# A minibinder for a Moraxella protein E-like domain

The starting design is an 84-residue minibinder that lays its helix across the target's strands and sets its own fourth strand beside a target loop. The target is a surface-adhesin protein E-like domain-containing protein from Moraxella, possibly just one domain of it.

Target sequence: MKKLLAVALATVMTQQAMAVNWVWVSENNTGKYYIDLDSIQADTLVNGTPVMTAWTQAEHKQAQGVGGKKYWAAKSFRYYDCHARKFDTEFAAIYDKQGRVVDTANNPATRYSSTNWVRVIPSTPSEAELYTVCAYAN

Starting binder: DDDDDYEVVEEEEFEYNGYTFDLTIERSPDGTRYRVTLIITKGDEVQEQEMEFVRDDDDDDDDDDDDEVLARIKFFVRLFLQNL

Predicted starting complex, target first:
């Protein structure tokens, strides 16, 4: 994939930010979890599997740590296989308490197949996310 | 030619939020794919989760950039744990 194509996709995503609609979907002892309902879209993986995508957000109740960095929020672009009840995260950014980006990461393998995606665990924020996103598949 | 000759490159056991996690990270022979196995135990319940990661071509400098890929993998695993 060409570098120019990646830049064009980022530009398109920034233009679509005006349709943001963060809605609370769940909470656990570490955070509150939100989905941008206006970001929910149907998509198809490279192998042909139909999925849903959405931006999600976590707001943490206490500082979290990863790789020697502290963060208080995360925004993630997630894929949901509604039939298999699995999800995966293609991109995430973590933020400090002032809302500044602390780190980002991507996983290109997400787009190819849902075979090795994470299974939803009952009574967790990921189940609430899947239920919410997959309600829009109809 | 054997598709399961992955090499273990990291193993870790830890506890979080009443769960016990056994994390195993394996790398493909050509170094381009990583398989993550997470065994999650709470009480008598045991679950296994599997994730796959692919090395980015832009990050492929030499053998030592495993540390960057492993950090990226642990980043996503940590985010998964927060959703429990």

Nothing here is measured: all structures and effects on binding are computed.

On the binder's helix, Phe75 rests against target Ala92, Ile94 and Asp103 through Ala105, while Phe76 covers target Thr89 and Ala105 through Asn107. Binder Gln82 and Asn83 add hydrogen bonds at the helix end, and Gln49, on the fourth strand, bonds to the backbone of target Arg119.

Each variant edits the best binder so far, called the incumbent, and is compared with it. Edits carry forward only when their variant becomes the incumbent.

## The fourth strand and the helix

Is the variant with tyrosine 16 to leucine, glutamate 48 to glutamine and glutamine 49 to tryptophan predicted to bind more strongly?

No, it is predicted to bind more weakly. Trp49 spreads over target Val118, Arg119 and Ile121, but binder positions 48 and 49 both lose their hydrogen bonds to Arg119. The added nonpolar contact may not repay that loss.

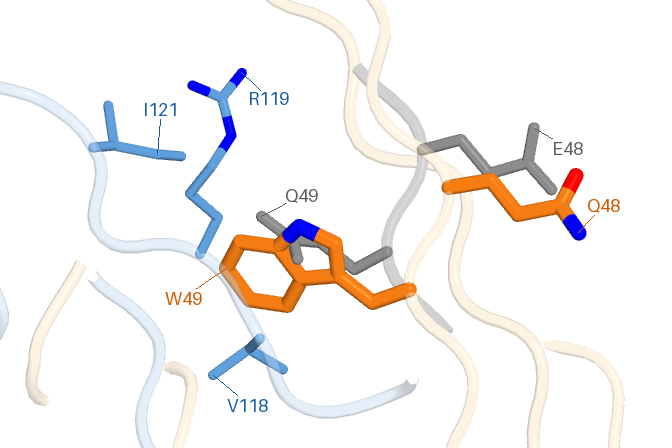
Glutamine 49 to tryptophan and glutamate 48 to glutamine beside target Val118, Arg119 and Ile121, with old side chains gray, new ones orange and target residues blue. In every panel, a dashed line is a polar contact in that particular model; some don't hold up in repeat predictions, and the text doesn't count them.

What's the verdict on glutamate 50 to isoleucine, phenylalanine 53 to tyrosine and glutamine 82 to leucine?

Unfavorable: weaker predicted binding, with no reliable placement of the binder. In the incumbent, Gln82 touches target His60 and hydrogen-bonds to target Gln64. A leucine side chain cannot make that bond, which is one possible cause.

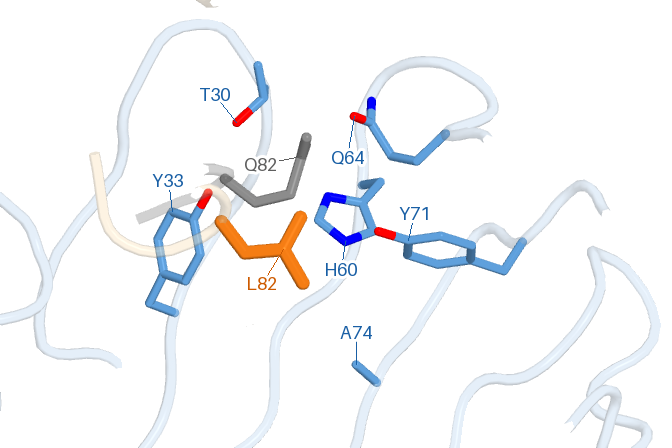
Glutamine 82 to leucine near target Tyr33, His60 and Gln64.

Do isoleucine 40 to proline, glutamate 48 to glutamine and phenylalanine 53 to tryptophan tend to improve or spoil binding?

Together they tend to spoil it in the prediction. Trp53 meets target Asn107 just as phenylalanine does, while Gln48 loses the backbone hydrogen bond to target Arg119. Proline, which lacks an amide hydrogen, may also disturb the binder's third strand.

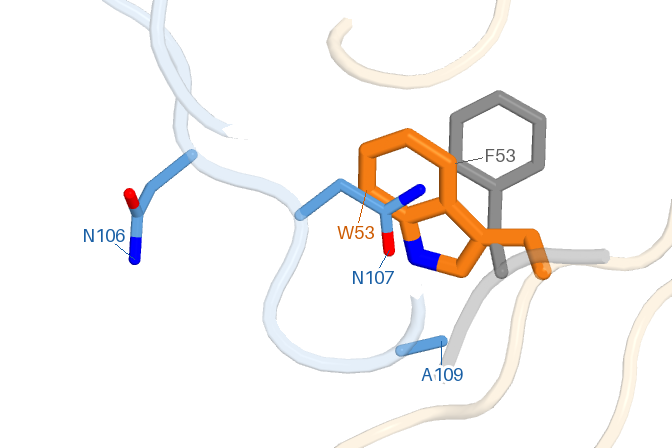
Phenylalanine 53 to tryptophan beside target Asn106, Asn107 and Ala109.

Is a variant with tyrosine 16 to arginine, glutamine 49 to glutamate and asparagine 83 to glycine likely to gain or lose affinity?

It is predicted to lose a great deal. The incumbent's Gln49 and Asn83 hydrogen-bond to target Arg119 and Glu129, respectively. The variant's position is too uncertain to show what replaces those bonds or which edit matters.

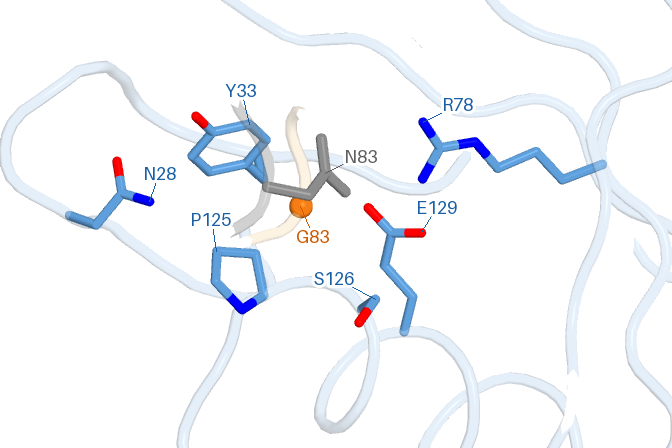
Asparagine 83 to glycine near target Arg78, Ser126 and Glu129.

Are phenylalanine 53 to methionine, phenylalanine 76 to valine and leucine 84 to tyrosine predicted to strengthen binding?

No, computed binding is far weaker, and no dependable arrangement emerges. Valine is probably too short to cover the target surface under Phe76, and its branching suits helices poorly. The other edits may contribute too.

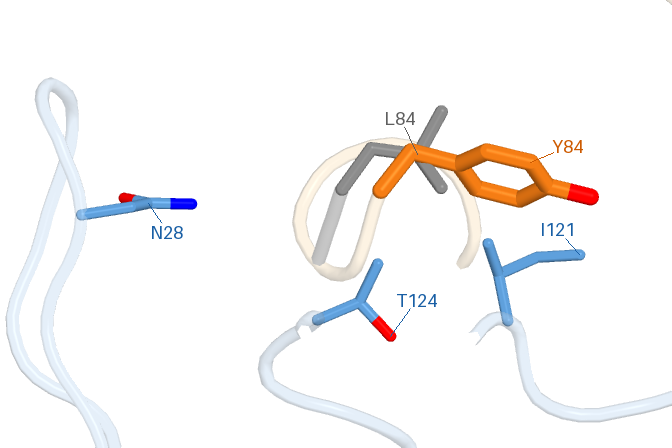
Leucine 84 to tyrosine near target Asn28, Ile121 and Thr124.

What's the verdict on glutamine 49 to glutamate with phenylalanine 75 to isoleucine?

Unfavorable: modelled binding weakens, and the new contacts are uncertain. Glutamate lacks glutamine's amide donor, and isoleucine lacks the broad ring that covers target Ala92 and Ile94. Either change could be responsible.

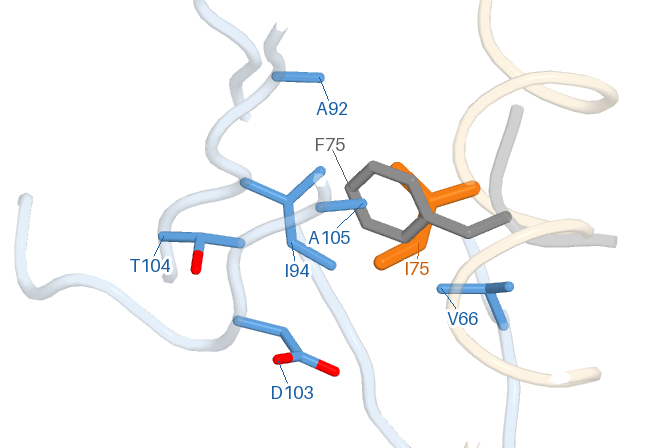
Phenylalanine 75 to isoleucine among target Ala92, Ile94 and Ala105.

## The helix face and its surroundings

Do tyrosine 16 to histidine, arginine 72 to lysine and leucine 79 to methionine tend to improve or spoil binding?

They tend to improve predicted binding, and this variant becomes the incumbent. Where Leu79 touches target Tyr71, Met79 also reaches target Ala92 and Ile94, and its backbone bonds to target Arg78. Its longer, flexible side chain seems to suit that nonpolar patch.

Two glancing contacts also firm up: binder His16 settles against target Thr30, and Lys72 hydrogen-bonds to the backbone of target Asn106. No edit can be credited alone.

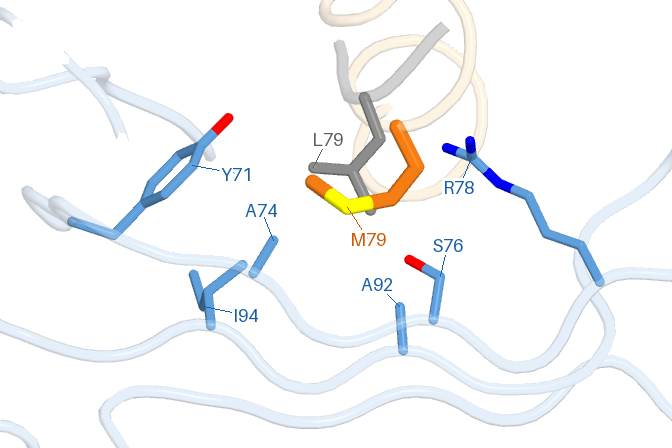
Leucine 79 to methionine among target Tyr71, Arg78, Ala92 and Ile94.

Is affinity likely to rise or fall with asparagine 17 to leucine, phenylalanine 75 to lysine and asparagine 83 to lysine?

It is expected to fall sharply, and the complex cannot be modelled with confidence. Lys75 would bring a charge onto the largely nonpolar patch around target Ile94. Lys83 probably cannot reproduce asparagine's bonds to both target Arg78 and Glu129.

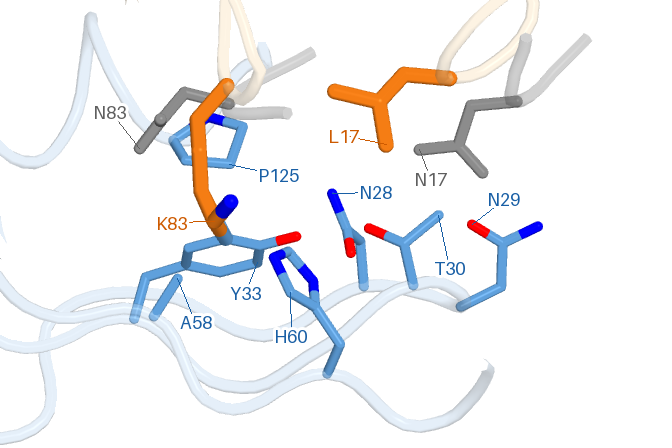
Asparagine 83 to lysine and asparagine 17 to leucine near target Asn28, Thr30 and Tyr33.

## Along the target's Arg119 loop

Is the variant with glutamine 49 to leucine, glutamate 50 to glutamine and lysine 72 to arginine predicted to bind more strongly?

No, it is predicted to bind far more weakly. The incumbent's Gln49 and Lys72 bond to the target backbone at Arg119 and Asn106. Leucine's side chain cannot keep the first bond, though without a trustworthy structure this explanation is tentative.

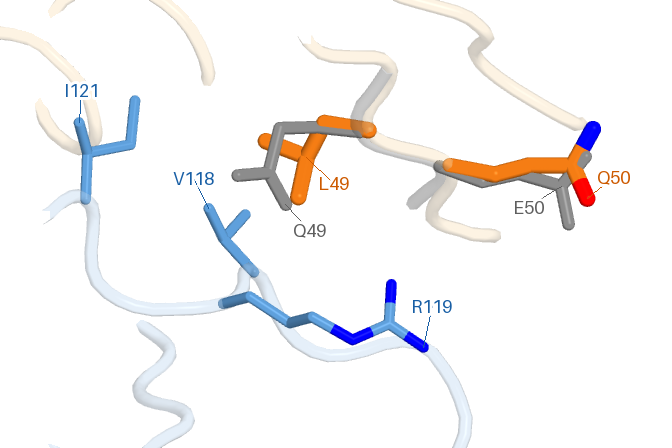
Glutamine 49 to leucine and glutamate 50 to glutamine, overlaid on the incumbent's pose beside target Val118, Arg119 and Ile121.

What's the verdict on glutamine 47 to tyrosine, glutamine 49 to aspartate and glutamine 82 to lysine?

Strongly unfavorable: much weaker predicted binding, with the binder's position unresolved. Aspartate is shorter than glutamine and has no side-chain donor for the backbone of target Arg119. Lys82 replaces a neutral partner of target His60 with a positive charge, which may add to the cost.

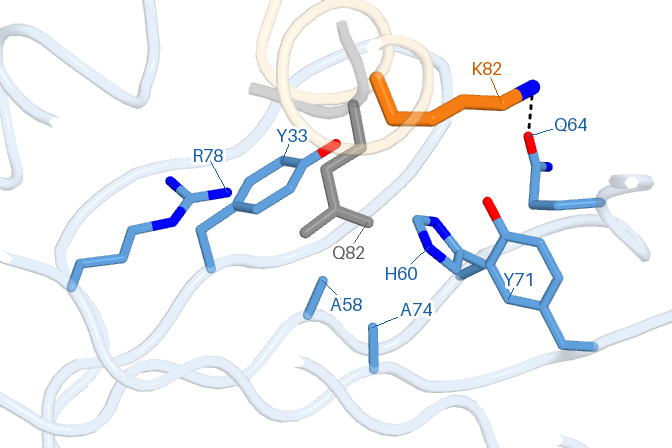
Glutamine 82 to lysine near target His60, Gln64 and Arg78.

Do glutamine 47 to tyrosine, glutamine 49 to arginine and lysine 72 to leucine tend to improve or spoil binding?

They tend to spoil computed binding. Tyr47 keeps the contact with target Ile121, and Arg49 keeps the bond to target Arg119. Leu72 trades the hydrogen bond to target Asn106 for contact with Ala105, a possible cost, but the contacts give no full explanation.

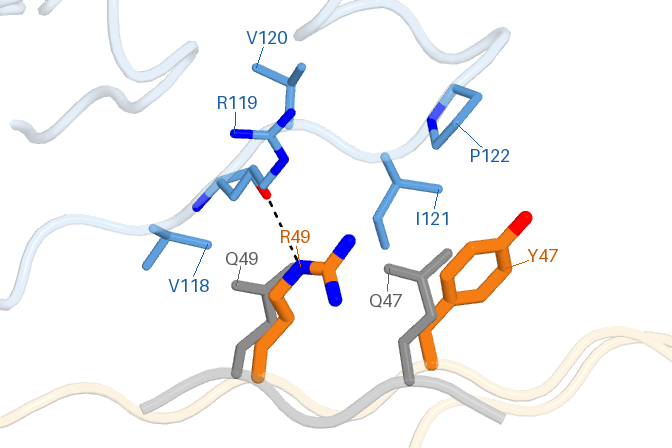
Glutamine 49 to arginine and glutamine 47 to tyrosine along target Val118, Arg119 and Ile121.

## The helix's C-terminal turns

Is a variant with phenylalanine 53 to tyrosine, phenylalanine 80 to leucine and asparagine 83 to histidine likely to gain or lose affinity?

It is predicted to lose affinity. His83 preserves asparagine's hydrogen bonds, and Tyr53 only grazes the target. Leu80 keeps target Phe87 but leaves Val118 for Asp88 and Thr89. That shift may matter, as may bonds lost elsewhere to target Asn116 and Tyr71.

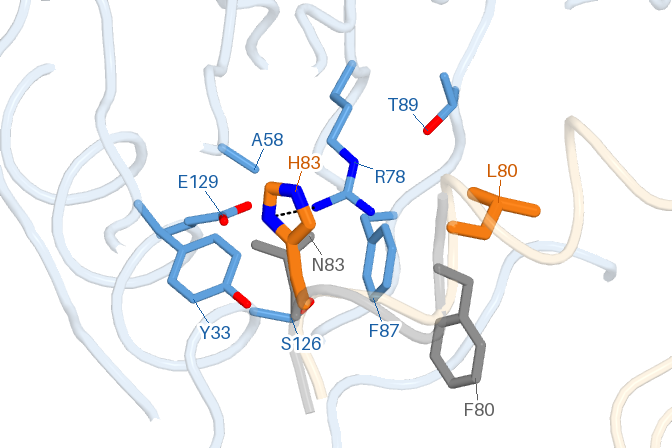
Asparagine 83 to histidine and phenylalanine 80 to leucine near target Arg78, Phe87, Thr89 and Glu129.

Are glutamine 47 to tyrosine and asparagine 83 to glycine predicted to strengthen binding?

Yes, predicted binding is stronger, and this variant becomes the incumbent. Tyr47 extends the contact at target Ile121 to Pro122, a good partner for an aromatic ring. Gly83 gives up the bonds to target Arg78 and Glu129 but bonds more fully to Ser126 through its backbone. Both edits also occur in earlier losing variants, so a group's result need not describe each member.

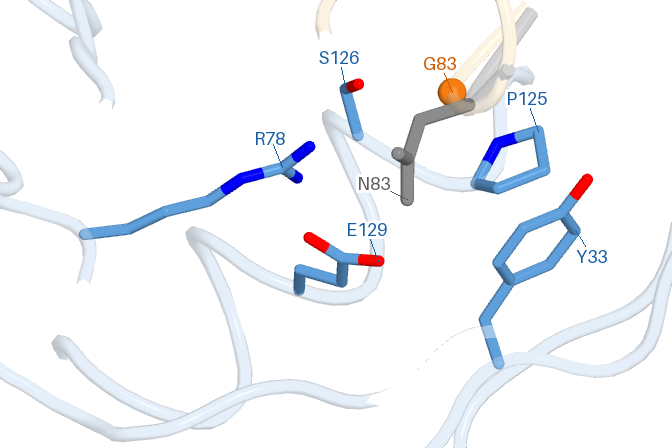
Asparagine 83 to glycine near target Arg78, Pro125, Ser126 and Glu129.

What's the verdict on aspartate 57 to valine, aspartate 65 to threonine and arginine 78 to asparagine?

Favorable: stronger modelled binding, and all three edits join the incumbent. Binder Asn78 keeps arginine's contact with target Val66 and adds hydrogen bonds to target Tyr71 and the Gly65 backbone. Binder Gln82 also gains bonds to target Gln64 and Tyr71. The compact amide plausibly fits better, although the loop edits, which make no lasting target contact, remove negative charge and could help indirectly.

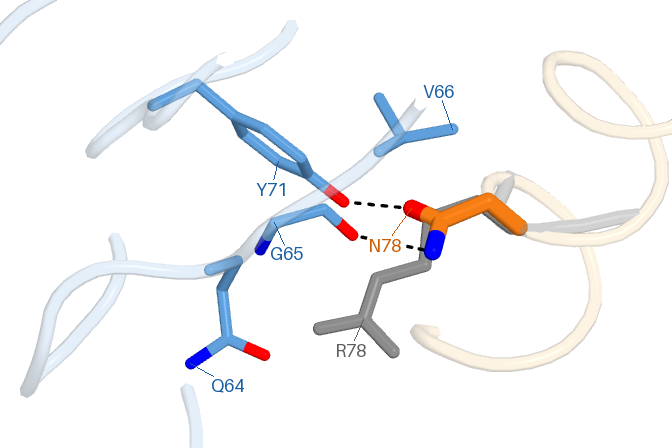
Arginine 78 to asparagine beside target Gln64, Gly65, Val66 and Tyr71.

## The nonpolar patch and its flanks

Do histidine 16 to leucine, phenylalanine 75 to glutamate and phenylalanine 80 to leucine tend to improve or spoil binding?

They are predicted to spoil it severely, leaving no reliable bound structure. Glu75 would set a negative charge against target Ile94 and near target Asp103, probably a poor match for both. The binder also loses the ring spanning target Phe87 and Val118.

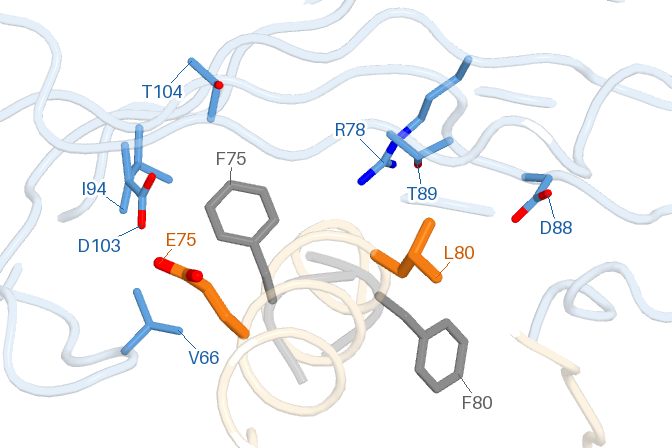
Phenylalanine 75 to glutamate and phenylalanine 80 to leucine near target Thr89, Ile94 and Asp103.

Is affinity likely to rise or fall with glutamine 49 to phenylalanine and leucine 84 to asparagine?

It is expected to fall steeply, and the variant's contacts are in doubt. Phenylalanine's ring cannot replace the hydrogen bond to target Arg119. Polar asparagine may also be a poor substitute for Leu84, which now nestles against target Ile121 and Thr124.

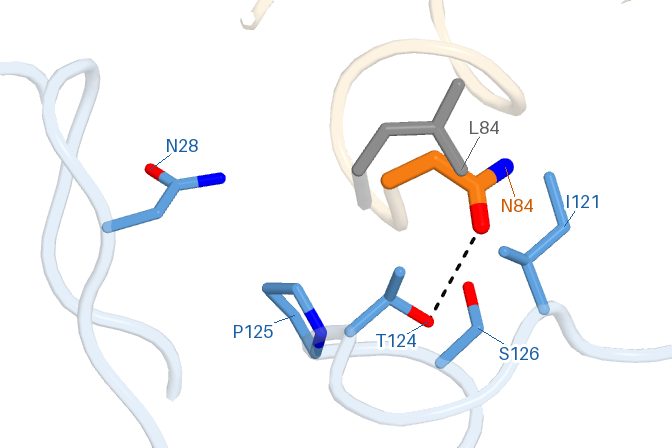
Leucine 84 to asparagine near target Ile121, Thr124 and Pro125.

Is the variant with lysine 72 to arginine, phenylalanine 75 to leucine and glutamine 82 to glutamate predicted to bind more strongly?

No, it is predicted to bind more weakly. Arg72 loses the bond to target Asn106, and Leu75 retains only target Ile94 and Ala105 from the ring's footprint. Glu82 forms a salt bridge with target Arg78 but drops the bonds to target Gln64 and Tyr71. The new charge pair apparently cannot offset these losses.

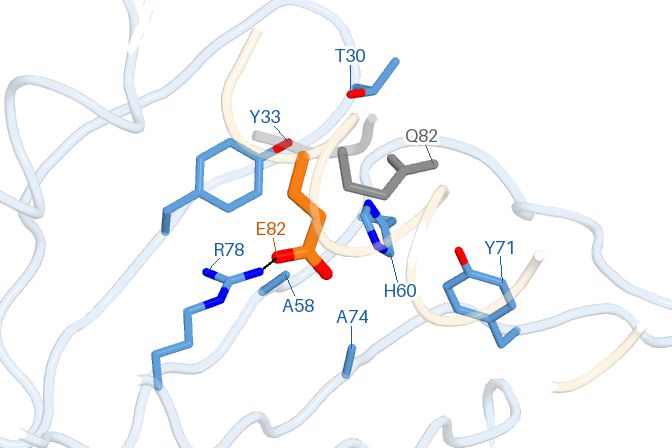
Glutamine 82 to glutamate among target Tyr33, Ala58, Tyr71 and Arg78.

What's the verdict on glutamine 49 to glutamate with phenylalanine 75 to isoleucine in the present incumbent?

Unfavorable: weaker computed binding. Glu49 keeps glutamine's contacts, including the bond to target Arg119, so losing that bond is not the explanation here. Ile75 gains target Val66 but leaves Ala92 and Thr104. A poorer fit there may be responsible, as may the new charge at binder position 49.

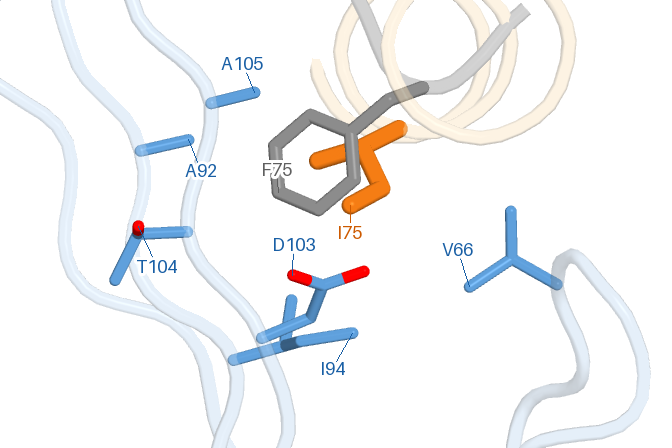
Phenylalanine 75 to isoleucine among target Val66, Ala92, Ile94 and Thr104.

## The whole interface

The best design is the incumbent formed by aspartate 57 to valine, aspartate 65 to threonine and arginine 78 to asparagine. It also carries His16, Tyr47, Lys72, Met79 and Gly83. It is predicted to bind far better than the start, with a confidently modelled interface.

Final binder: DDDDDYEVVEEEEFEHNGYTFDLTIERSPDGTRYRVTLIITKGDEVYEQEMEFVRDVDDDDDDDTDDEVLAKIKFFVNMFLQGL

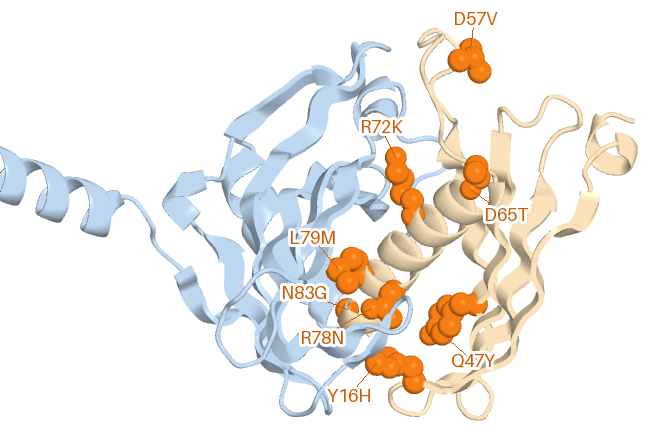
The final complex, with the target pale blue, the binder pale orange and side chains that differ from the start as orange spheres.

The predictions favor a broad nonpolar helix face against the target's strands: aromatic rings at binder positions 75, 76 and 80, with flexible methionine at 79. Around it they favor hydrogen bonds from binder Lys72 and the neutral amides Asn78 and Gln82, followed by small Gly83 and nonpolar Leu84. On the fourth strand, they favor Tyr47 against target Ile121 and Pro122, and Gln49 bonded to the backbone of target Arg119.

They disfavor charged or smaller side chains at binder position 75, smaller ones at 76 and 80, and every replacement tried for Gln49 or Gln82. Because every variant combines edits, each of these preferences is an inference.